# Interface changes in an antibody Fv against a helix-turn-helix regulator

The target is a helix-turn-helix transcriptional regulator from *Pseudoalteromonas*.

Target sequence: MDKLLTADELAIFLRTSRAQIYNTINKGGDGVDIPQSIKLGRRRLWPRCAIDQWVEHKLSEMKDKTPEEVIITAEKTINRI

Starting Fv, numbered sequentially along each chain: VH: QVHLEESGGGLVKPGGSLRLSCVASGFTFSKYVMSWIRQAPGKGLEWLSYIDPDGSSISNADSMKGRFTISRDNARSSLYLQVHSLRVEDTAVYYCARFFLLGKAPLYLILHWGQGTLVTVSS VL: QSALTQPPSASGTPGQRVTISCSGSSSNVGFLGVHWYQQLPGTAPKLLIYSSKRRASGVPDRFSGSRSGTSASLAISGLRSEDEADYYCAAYDLSSASGVFGTGTKVTVL

Predicted starting complex, target first:
């Protein structure tokens, strides 16, 4: 069974706040600006595999770029959270 | 061109203090988690401390608690480690490290290391 | 235990393939995999592989990495004398919200 993170745990990993995560979701950023959530009943949770896929996707977008170019692009994407 | 330049190491006696410095260039220093990592002679890498981009959050390894203080000056693109009550086992090369951030998440991916500054603690 | 487990040494002759394991837990290696650092004698570590399998800029394709479950592996094919170095894995650990290094592996070219 893949580990499921709460919004608080995801906020720790992304070094942001629970409020910013929900704000991102409300703006349509779930699965784009943050890893894709699932809902189990009333709870919103993040599977580890979704987090892994999201990280890998962000890294793959910049595969032909220098590390500095990757960082600049990722900063613009994440700062929208 | 990213560059990290450590300084402030040297020979000190047990119980002494040092202030290690790291001057950064070639990137926007204020946007990155920065860290100190050390390596005792013939030993592996040991994480010591990291500090958030704005300095608001600091984490220290348990072994360093109360003796080491990490800080940063974003205006001068500089990272510091104040070390107190030095012991012989603190003898090591101390490295300044820049992390790759996915947003603010460090992933513990170190993009760049300085060349290190040697601290020797000996009577 | 807070360190990822690596064999203390590995060796091969020029041209051989050498592999280095890195064993952790579901909260670190099993969470987001590992990064690999090469430390040549007398020098600072240098990023070699990130996100388990991605080569850093300038790293030859004879270096490769993989992860399965809570274990990761670095492979050096076509071993050369300049590959003689210490190799460290590192991972983010979700449970401590911090990083962890492997114990290190000295690769010797015979």
């Amino acid at each position: 069974m893949d580990k499921l993170l709460t919004a608080d745990e995801l906020a720790i990993f992304l070094r942001t706040s629970r409020a910013q995560i929900y704000n991102t979701i409300n703006k349509g950023g779930d699965g784009v600006d943050i890893p894709q959530s699932i809902k189990l009943g009333r709870r919103r949770l993040w599977p580890r595999c979704a987090i892994d896929q999201w990280v890998e996707h962000k890294l793959s977008e910049m595969k032909d770029k220098t590390p500095e170019e990757v960082i600049i692009t990722a900063e613009k994407t994440i700062n929208r959270i | 061109q990213v560059h990290l330049e450590e300084s402030g190491g040297g020979l000190v006696k047990p119980g002494g203090s040092l202030r290690l410095s790291c001057v950064a260039s070639g990137f926007t220093f204020s946007k990155y988690v920065m860290s100190w990592i050390r390596q005792a002679p013939g030993k592996g890498l040991e994480w010591l401390s990291y500090i958030d981009p704005d300095g608001s959050s600091i984490s220290n390894a348990d072994s360093m608690k109360g003796r080491f203080t990490i800080s940063r000056d974003n205006a001068r693109s500089s990272l510091y480690l104040q070390v107190h009550s030095l012991r012989v086992e603190d003898t090591a090369v101390y490295y300044c490290a820049r992390f790759f951030l996915l947003g603010k998440a460090p992933l513990y991916l170190i993009l760049h290391w300085g060349q290190g500054t040697l601290v020797t603690v000996s009577s | 235990q807070s360190a990822l487990t690596q064999p203390p040494s590995a060796s091969g002759t020029p041209g051989q393939r050498v592999t280095i394991s890195c064993s952790g837990s579901s909260s670190n290696v099993g969470f987001l995999g590992v990064h690999w650092y090469q430390q040549l004698p007398g020098t600072a570590p240098k990023l070699l592989i990130y996100s388990s399998k991605r080569r850093a800029s300038g790293v030859p394709d004879r270096f490769s990495g993989s992860r399965s479950g809570t274990s990761a592996s670095l492979a050096i094919s076509g071993l050369r004398s300049e590959d003689e170095a210490d190799y460290y894995c590192a991972a983010y650990d979700l449970s401590s919200a911090s990083g962890v290094f492997g114990t290190g592996t000295k690769v010797t070219v015979l």

Nothing here rests on measurement: all structures and effects on binding are predicted.

## Contacts with target Phe13, Arg15 and the Arg48–Leu59 stretch

Variant 1 carries heavy p.Tyr50Phe / light p.Ser51Thr, and its predicted affinity is lower than that of the starting Fv. Heavy Phe50, in CDR-H2, still lies against target Arg15 but lacks the hydroxyl to hydrogen-bond with it. In CDR-L2, light Thr51 touches target Leu59, whereas serine hydrogen-bonds to target Glu56. Either lost bond could be responsible, and the starting Fv remains the parent sequence.

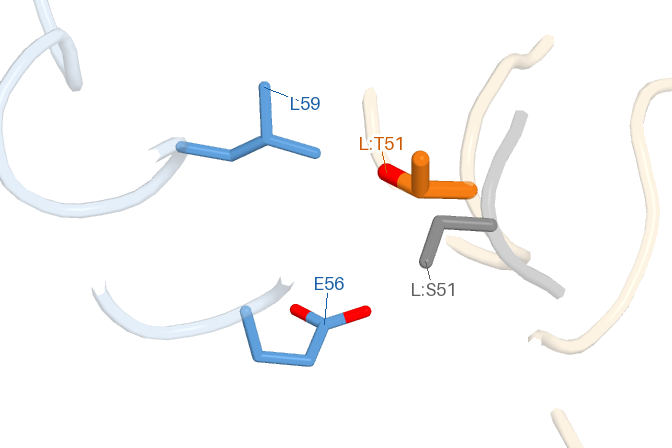
Light p.Ser51Thr beside target Glu56 and Leu59, with the old side chain gray, the new one orange and target residues blue. Here and below, any dashes link polar atoms that lie close in one sampled model; the text follows the consensus of the predictions, so the two can differ.

Variant 2, light p.Phe31Trp in CDR-L1, is expected to reduce affinity. Phenylalanine rests against target Phe13, Arg48 and Ile51. Tryptophan adds a backbone hydrogen bond to Arg48 but loses Phe13, and the Fv shifts, breaking the salt bridge between light Arg67 and target Asp52. The larger ring probably fits this patch poorly.

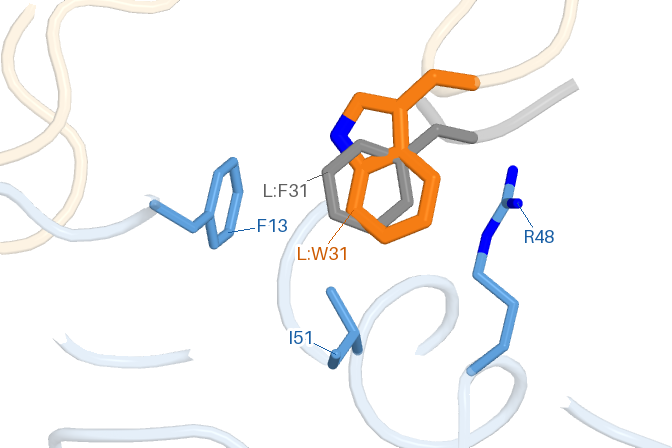
Light p.Phe31Trp with target Phe13, Arg48 and Ile51.

With heavy p.Asp52Tyr / heavy p.Leu102Phe, variant 3, the modelled interface deteriorates. Heavy Tyr52 touches target Arg15 but cannot replace the aspartate's salt bridge. In CDR-H3, heavy Phe102 meets target Trp54, Val55 and Lys58, as leucine does. The Fv moves, and heavy Tyr50 loses its hydrogen bond to Arg15. Weaker polar pairing with this arginine is a plausible cause, although the changes are not separated.

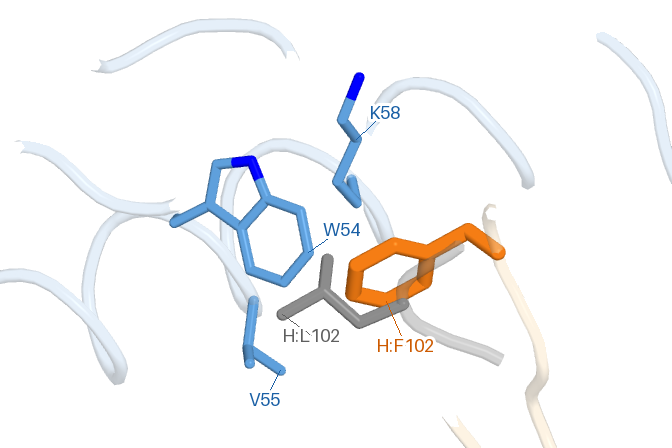
Heavy p.Leu102Phe near target Trp54, Val55 and Lys58, with the old binder superposed on the new pose.

Variant 4, heavy p.Leu107Ala / light p.Ser51Thr, is predicted to destabilize the complex severely. No reliable binding mode emerges, so its contacts are unknown. In the parent sequence, heavy Leu107 of CDR-H3 covers target Phe13 and Val55, and light Ser51 bonds to target Glu56. Shortening the leucine presumably removes hydrophobic contact, but threonine may share the blame.

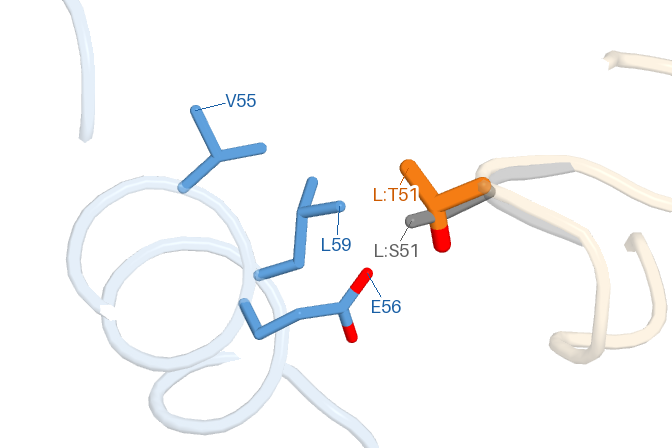
Light p.Ser51Thr near target Val55, Glu56 and Leu59, with the variant superposed on the earlier pose.

Variant 5 combines light p.Phe31Leu / light p.Leu94Tyr, and the predicted effect is strongly negative. Again, the Fv cannot be placed with confidence. The changes remove the aromatic ring facing target Phe13, Arg48 and Ile51 and enlarge the CDR-L3 residue beside target Leu5. Either could disturb the fit.

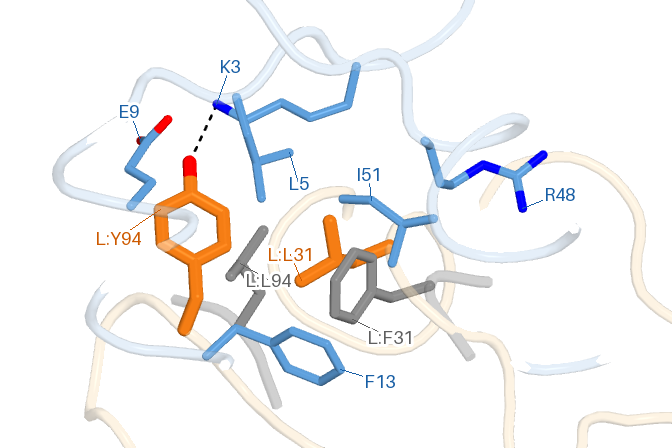
Light p.Phe31Leu / light p.Leu94Tyr with target Leu5, Phe13, Arg48 and Ile51 among the residues drawn.

## The rim near target Glu75 and Leu5

Variant 6, heavy p.Lys31Tyr in CDR-H1, leaves predicted affinity essentially unchanged. Both side chains only graze target Glu75, which may explain why trading a charge for a ring matters little. The change is not retained.

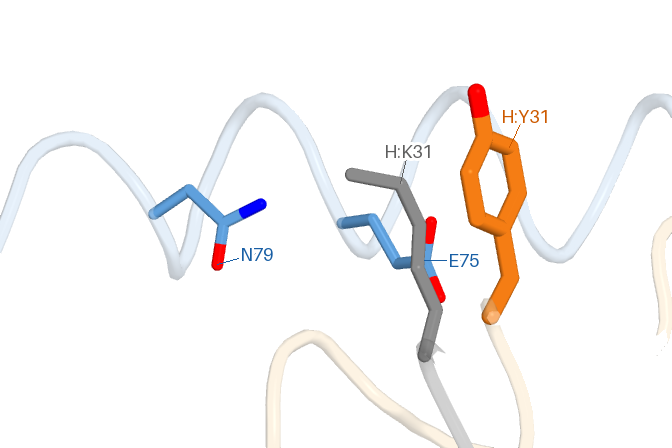
Heavy p.Lys31Tyr beside target Glu75 and Asn79.

For variant 7, light p.Leu94Ala, the predicted effect is about neutral. Alanine gives up the contact with target Leu5 and only brushes target Arg48, suggesting that the leucine contributes little. The parent sequence stays as it is.

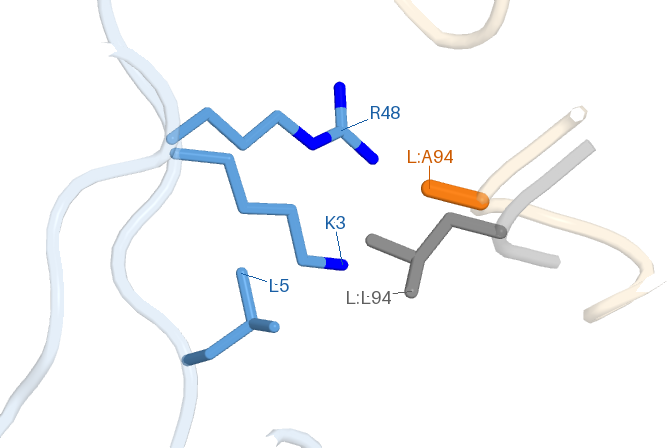
Light p.Leu94Ala with target Lys3, Leu5 and Arg48.

## CDR-H3 and its surroundings

Variant 8 introduces heavy p.Gly103Leu, and the modelled interface improves. Glycine scarcely reaches target Ala74 and Ile78, whereas leucine settles against both, as well as target Leu14 and Trp54. Elsewhere, heavy Tyr32 gains contact with target Glu68, while heavy Pro106 leaves target Arg15 and light Arg54 leaves target Leu59. Covering more hydrophobic surface probably outweighs these losses. This variant becomes the parent sequence.

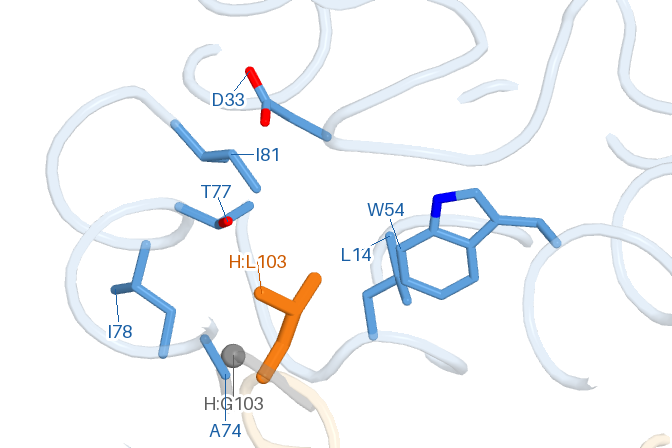
Heavy p.Gly103Leu among target residues including Leu14, Trp54, Ala74 and Ile78.

Variant 9, heavy p.Leu103Gly / heavy p.Ala105Pro, has about the same predicted affinity as the new parent sequence. Restoring glycine removes the leucine's contacts, but proline reaches target Phe13, Leu14 and Trp54, where alanine meets only Leu14. Proline may therefore compensate by covering part of the same surface. Neither change is kept.

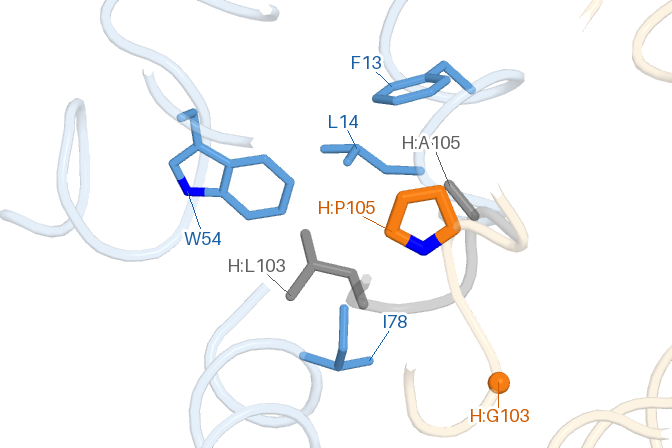
Heavy p.Leu103Gly / heavy p.Ala105Pro near target Phe13, Leu14, Trp54 and Ile78, with the old binder superposed on the new pose.

Heavy p.Leu102Gln, variant 10, is expected to have little effect on affinity. Leucine lies against target Trp54, Val55 and Lys58, while glutamine finds no lasting partner. The Fv shifts: heavy Leu103 gains target Lys58 but loses Leu14, and heavy Ala105 gains target Phe13. Such rearrangement may offset the loss. The parent sequence keeps leucine.

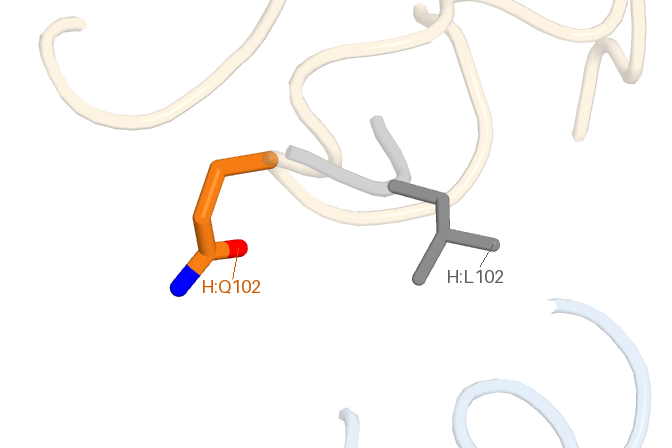
Heavy p.Leu102Gln, with the old binder superposed on the new pose and no target residue near enough to draw.

Variant 11 pairs heavy p.Arg98Met / light p.Ser26Ala, and the predicted stability of the complex holds steady. In this background, neither arginine nor methionine at heavy 98 engages the target consistently. Light residue 26 keeps its hydrogen bond to target Arg48, as expected for a bond made through the backbone. The pair is not carried forward.

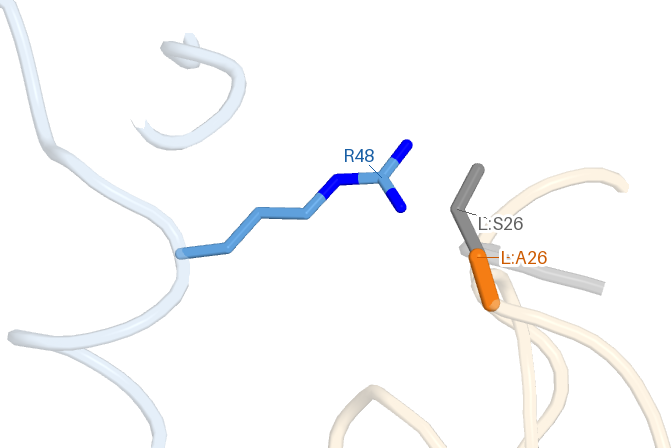
Light p.Ser26Ala beside target Arg48.

Variant 12, heavy p.Ser59Gly / heavy p.Ala105Asn, is expected to enhance affinity. Where alanine touches target Leu14, heavy Asn105 contacts target Phe13 and Arg15 and hydrogen-bonds to the Phe13 backbone. Light Phe31 also gains a backbone hydrogen bond to target Arg48, although heavy Leu102 leaves target Trp54 and Val55. The asparagine's bond is an appealing explanation, since heavy 59 in CDR-H2 has no persistent contact before or after, but an indirect effect of glycine cannot be excluded. Both changes enter the parent sequence.

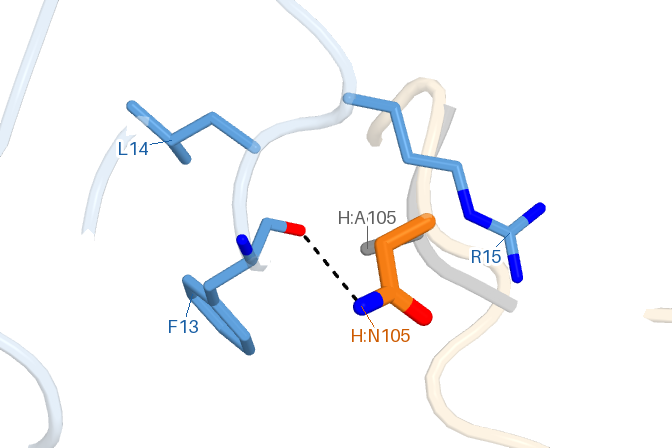
Heavy p.Ala105Asn with target Phe13, Leu14 and Arg15.

## The light-chain loops around target Arg48

In variant 13, light p.Phe31Met, predicted affinity is much lower. Methionine retains only target Ile51, losing Phe13 and Arg48 along with the backbone hydrogen bond, and the Fv moves. Taken with the tryptophan result, this suggests that the site favors the size and flat shape of a phenyl ring over hydrophobicity alone.

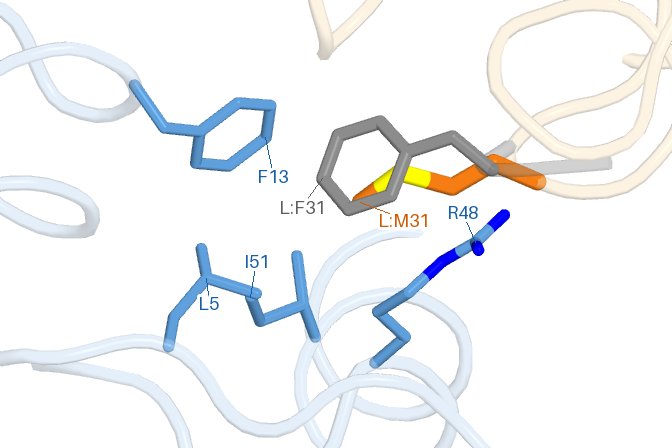
Light p.Phe31Met with target Leu5, Phe13, Arg48 and Ile51.

Variant 14, light p.Leu94Glu, is predicted to destabilize the complex. Leucine touches target Lys3 and Leu5, whereas glutamate forms salt bridges with target Lys3 and Arg48. However, the Fv shifts, heavy Asp52 loses its salt bridge with target Arg15, and light Phe31 loses its bond to Arg48. Because alanine is tolerated here, the cost probably comes from the charge drawing the Fv out of position more than from removing leucine.

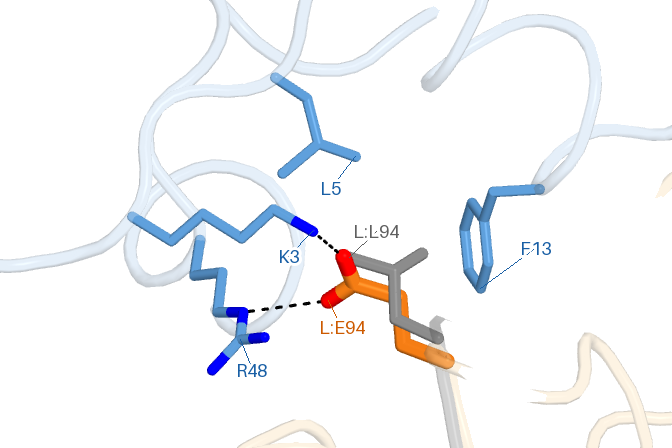
Light p.Leu94Glu with target Lys3, Leu5, Phe13 and Arg48.

## The base of CDR-H3

For heavy p.Arg98Phe, variant 15, the predicted effect is negative. Unlike the arginine, phenylalanine rests on target Ile71, and heavy Tyr32 gains hydrogen bonds to target Glu75 and the Ile71 backbone. Meanwhile, the bonds from heavy Tyr50 to target Arg15 and from light Phe31 to target Arg48 disappear. As methionine seems tolerated here, the ring may be gaining local contact at the expense of more valuable bonds.

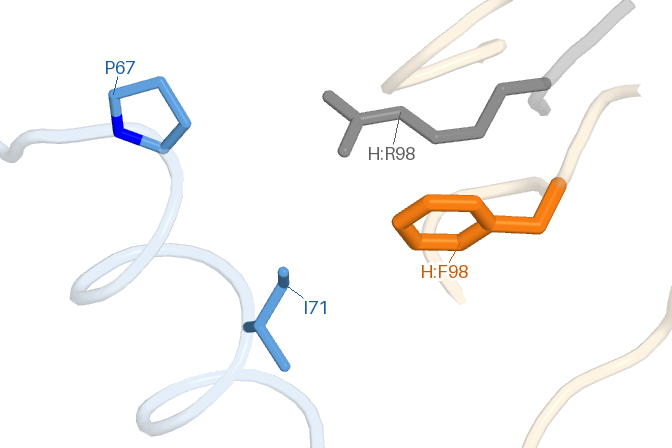
Heavy p.Arg98Phe beside target Pro67 and Ile71.

With heavy p.Phe100Leu, variant 16, predicted affinity is higher. Phenylalanine contacts target Leu59 and Met62, while leucine only skims Leu59. Its neighbors gain, however: heavy Leu101 reaches target Ile71 and Ala74, and heavy Leu102 reaches Met62. The smaller side chain may let the loop seat more favorably, even though heavy Asn105 no longer rests against target Phe13. The change is retained.

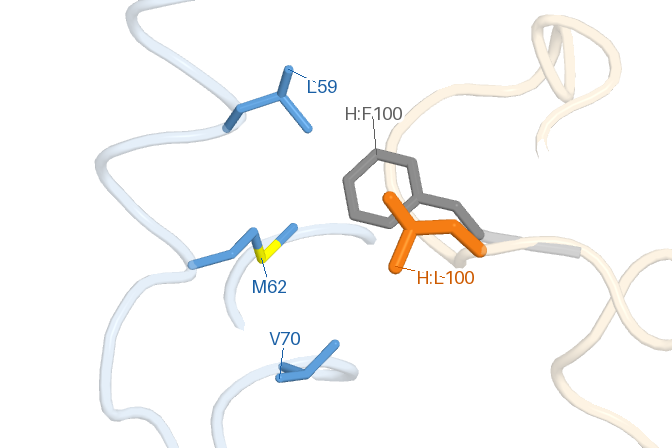
Heavy p.Phe100Leu with target Leu59, Met62 and Val70.

## The interface as a whole

Variant 16 is the best design overall, with much higher predicted affinity than the starting Fv and a confidently modelled interface. It carries heavy p.Ser59Gly / p.Phe100Leu / p.Gly103Leu / p.Ala105Asn and an unchanged light chain.

Final Fv: VH: QVHLEESGGGLVKPGGSLRLSCVASGFTFSKYVMSWIRQAPGKGLEWLSYIDPDGSSIGNADSMKGRFTISRDNARSSLYLQVHSLRVEDTAVYYCARFLLLLKNPLYLILHWGQGTLVTVSS VL: QSALTQPPSASGTPGQRVTISCSGSSSNVGFLGVHWYQQLPGTAPKLLIYSSKRRASGVPDRFSGSRSGTSASLAISGLRSEDEADYYCAAYDLSSASGVFGTGTKVTVL

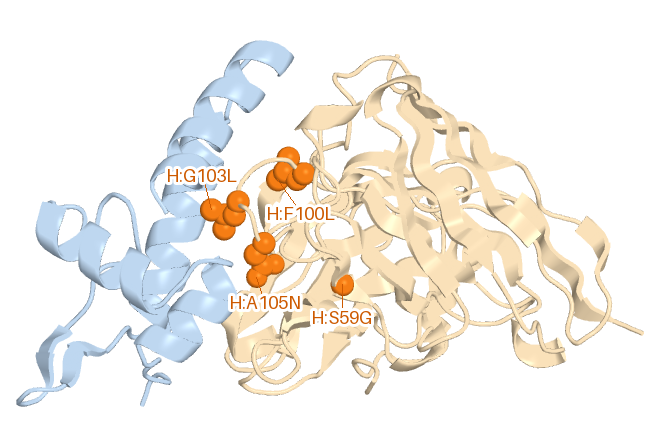
The whole final complex, with the target pale blue, the binder pale orange and side chains that differ from the start as orange spheres.

The predictions favor a binder that surrounds target Phe13 with nonpolar side chains, here light Phe31, Leu32 and Tyr92 and heavy Leu107. The clearest preference is for phenylalanine at light 31, which also engages target Arg48 and Ile51. Nearby polar groups appear to need matched partners: heavy Tyr50 and Asp52 for target Arg15, heavy Asn105 for the target Phe13 backbone, and light Ser51 and Arg54 for target Glu56. These polar preferences rest on paired changes or on contacts alone.

Along CDR-H3, the predictions favor leucine at heavy 100 and 103, within an aliphatic stretch covering target Trp54, Leu59, Met62, Ile71 and Ala74. Heavy 31 and 102 tolerate some substitution in the backgrounds tested. The models disfavor tryptophan or methionine at light 31, glutamate at light 94 and phenylalanine at heavy 98. More generally, a new contact seems a poor trade when it costs the existing bonds to target Arg15 and Arg48.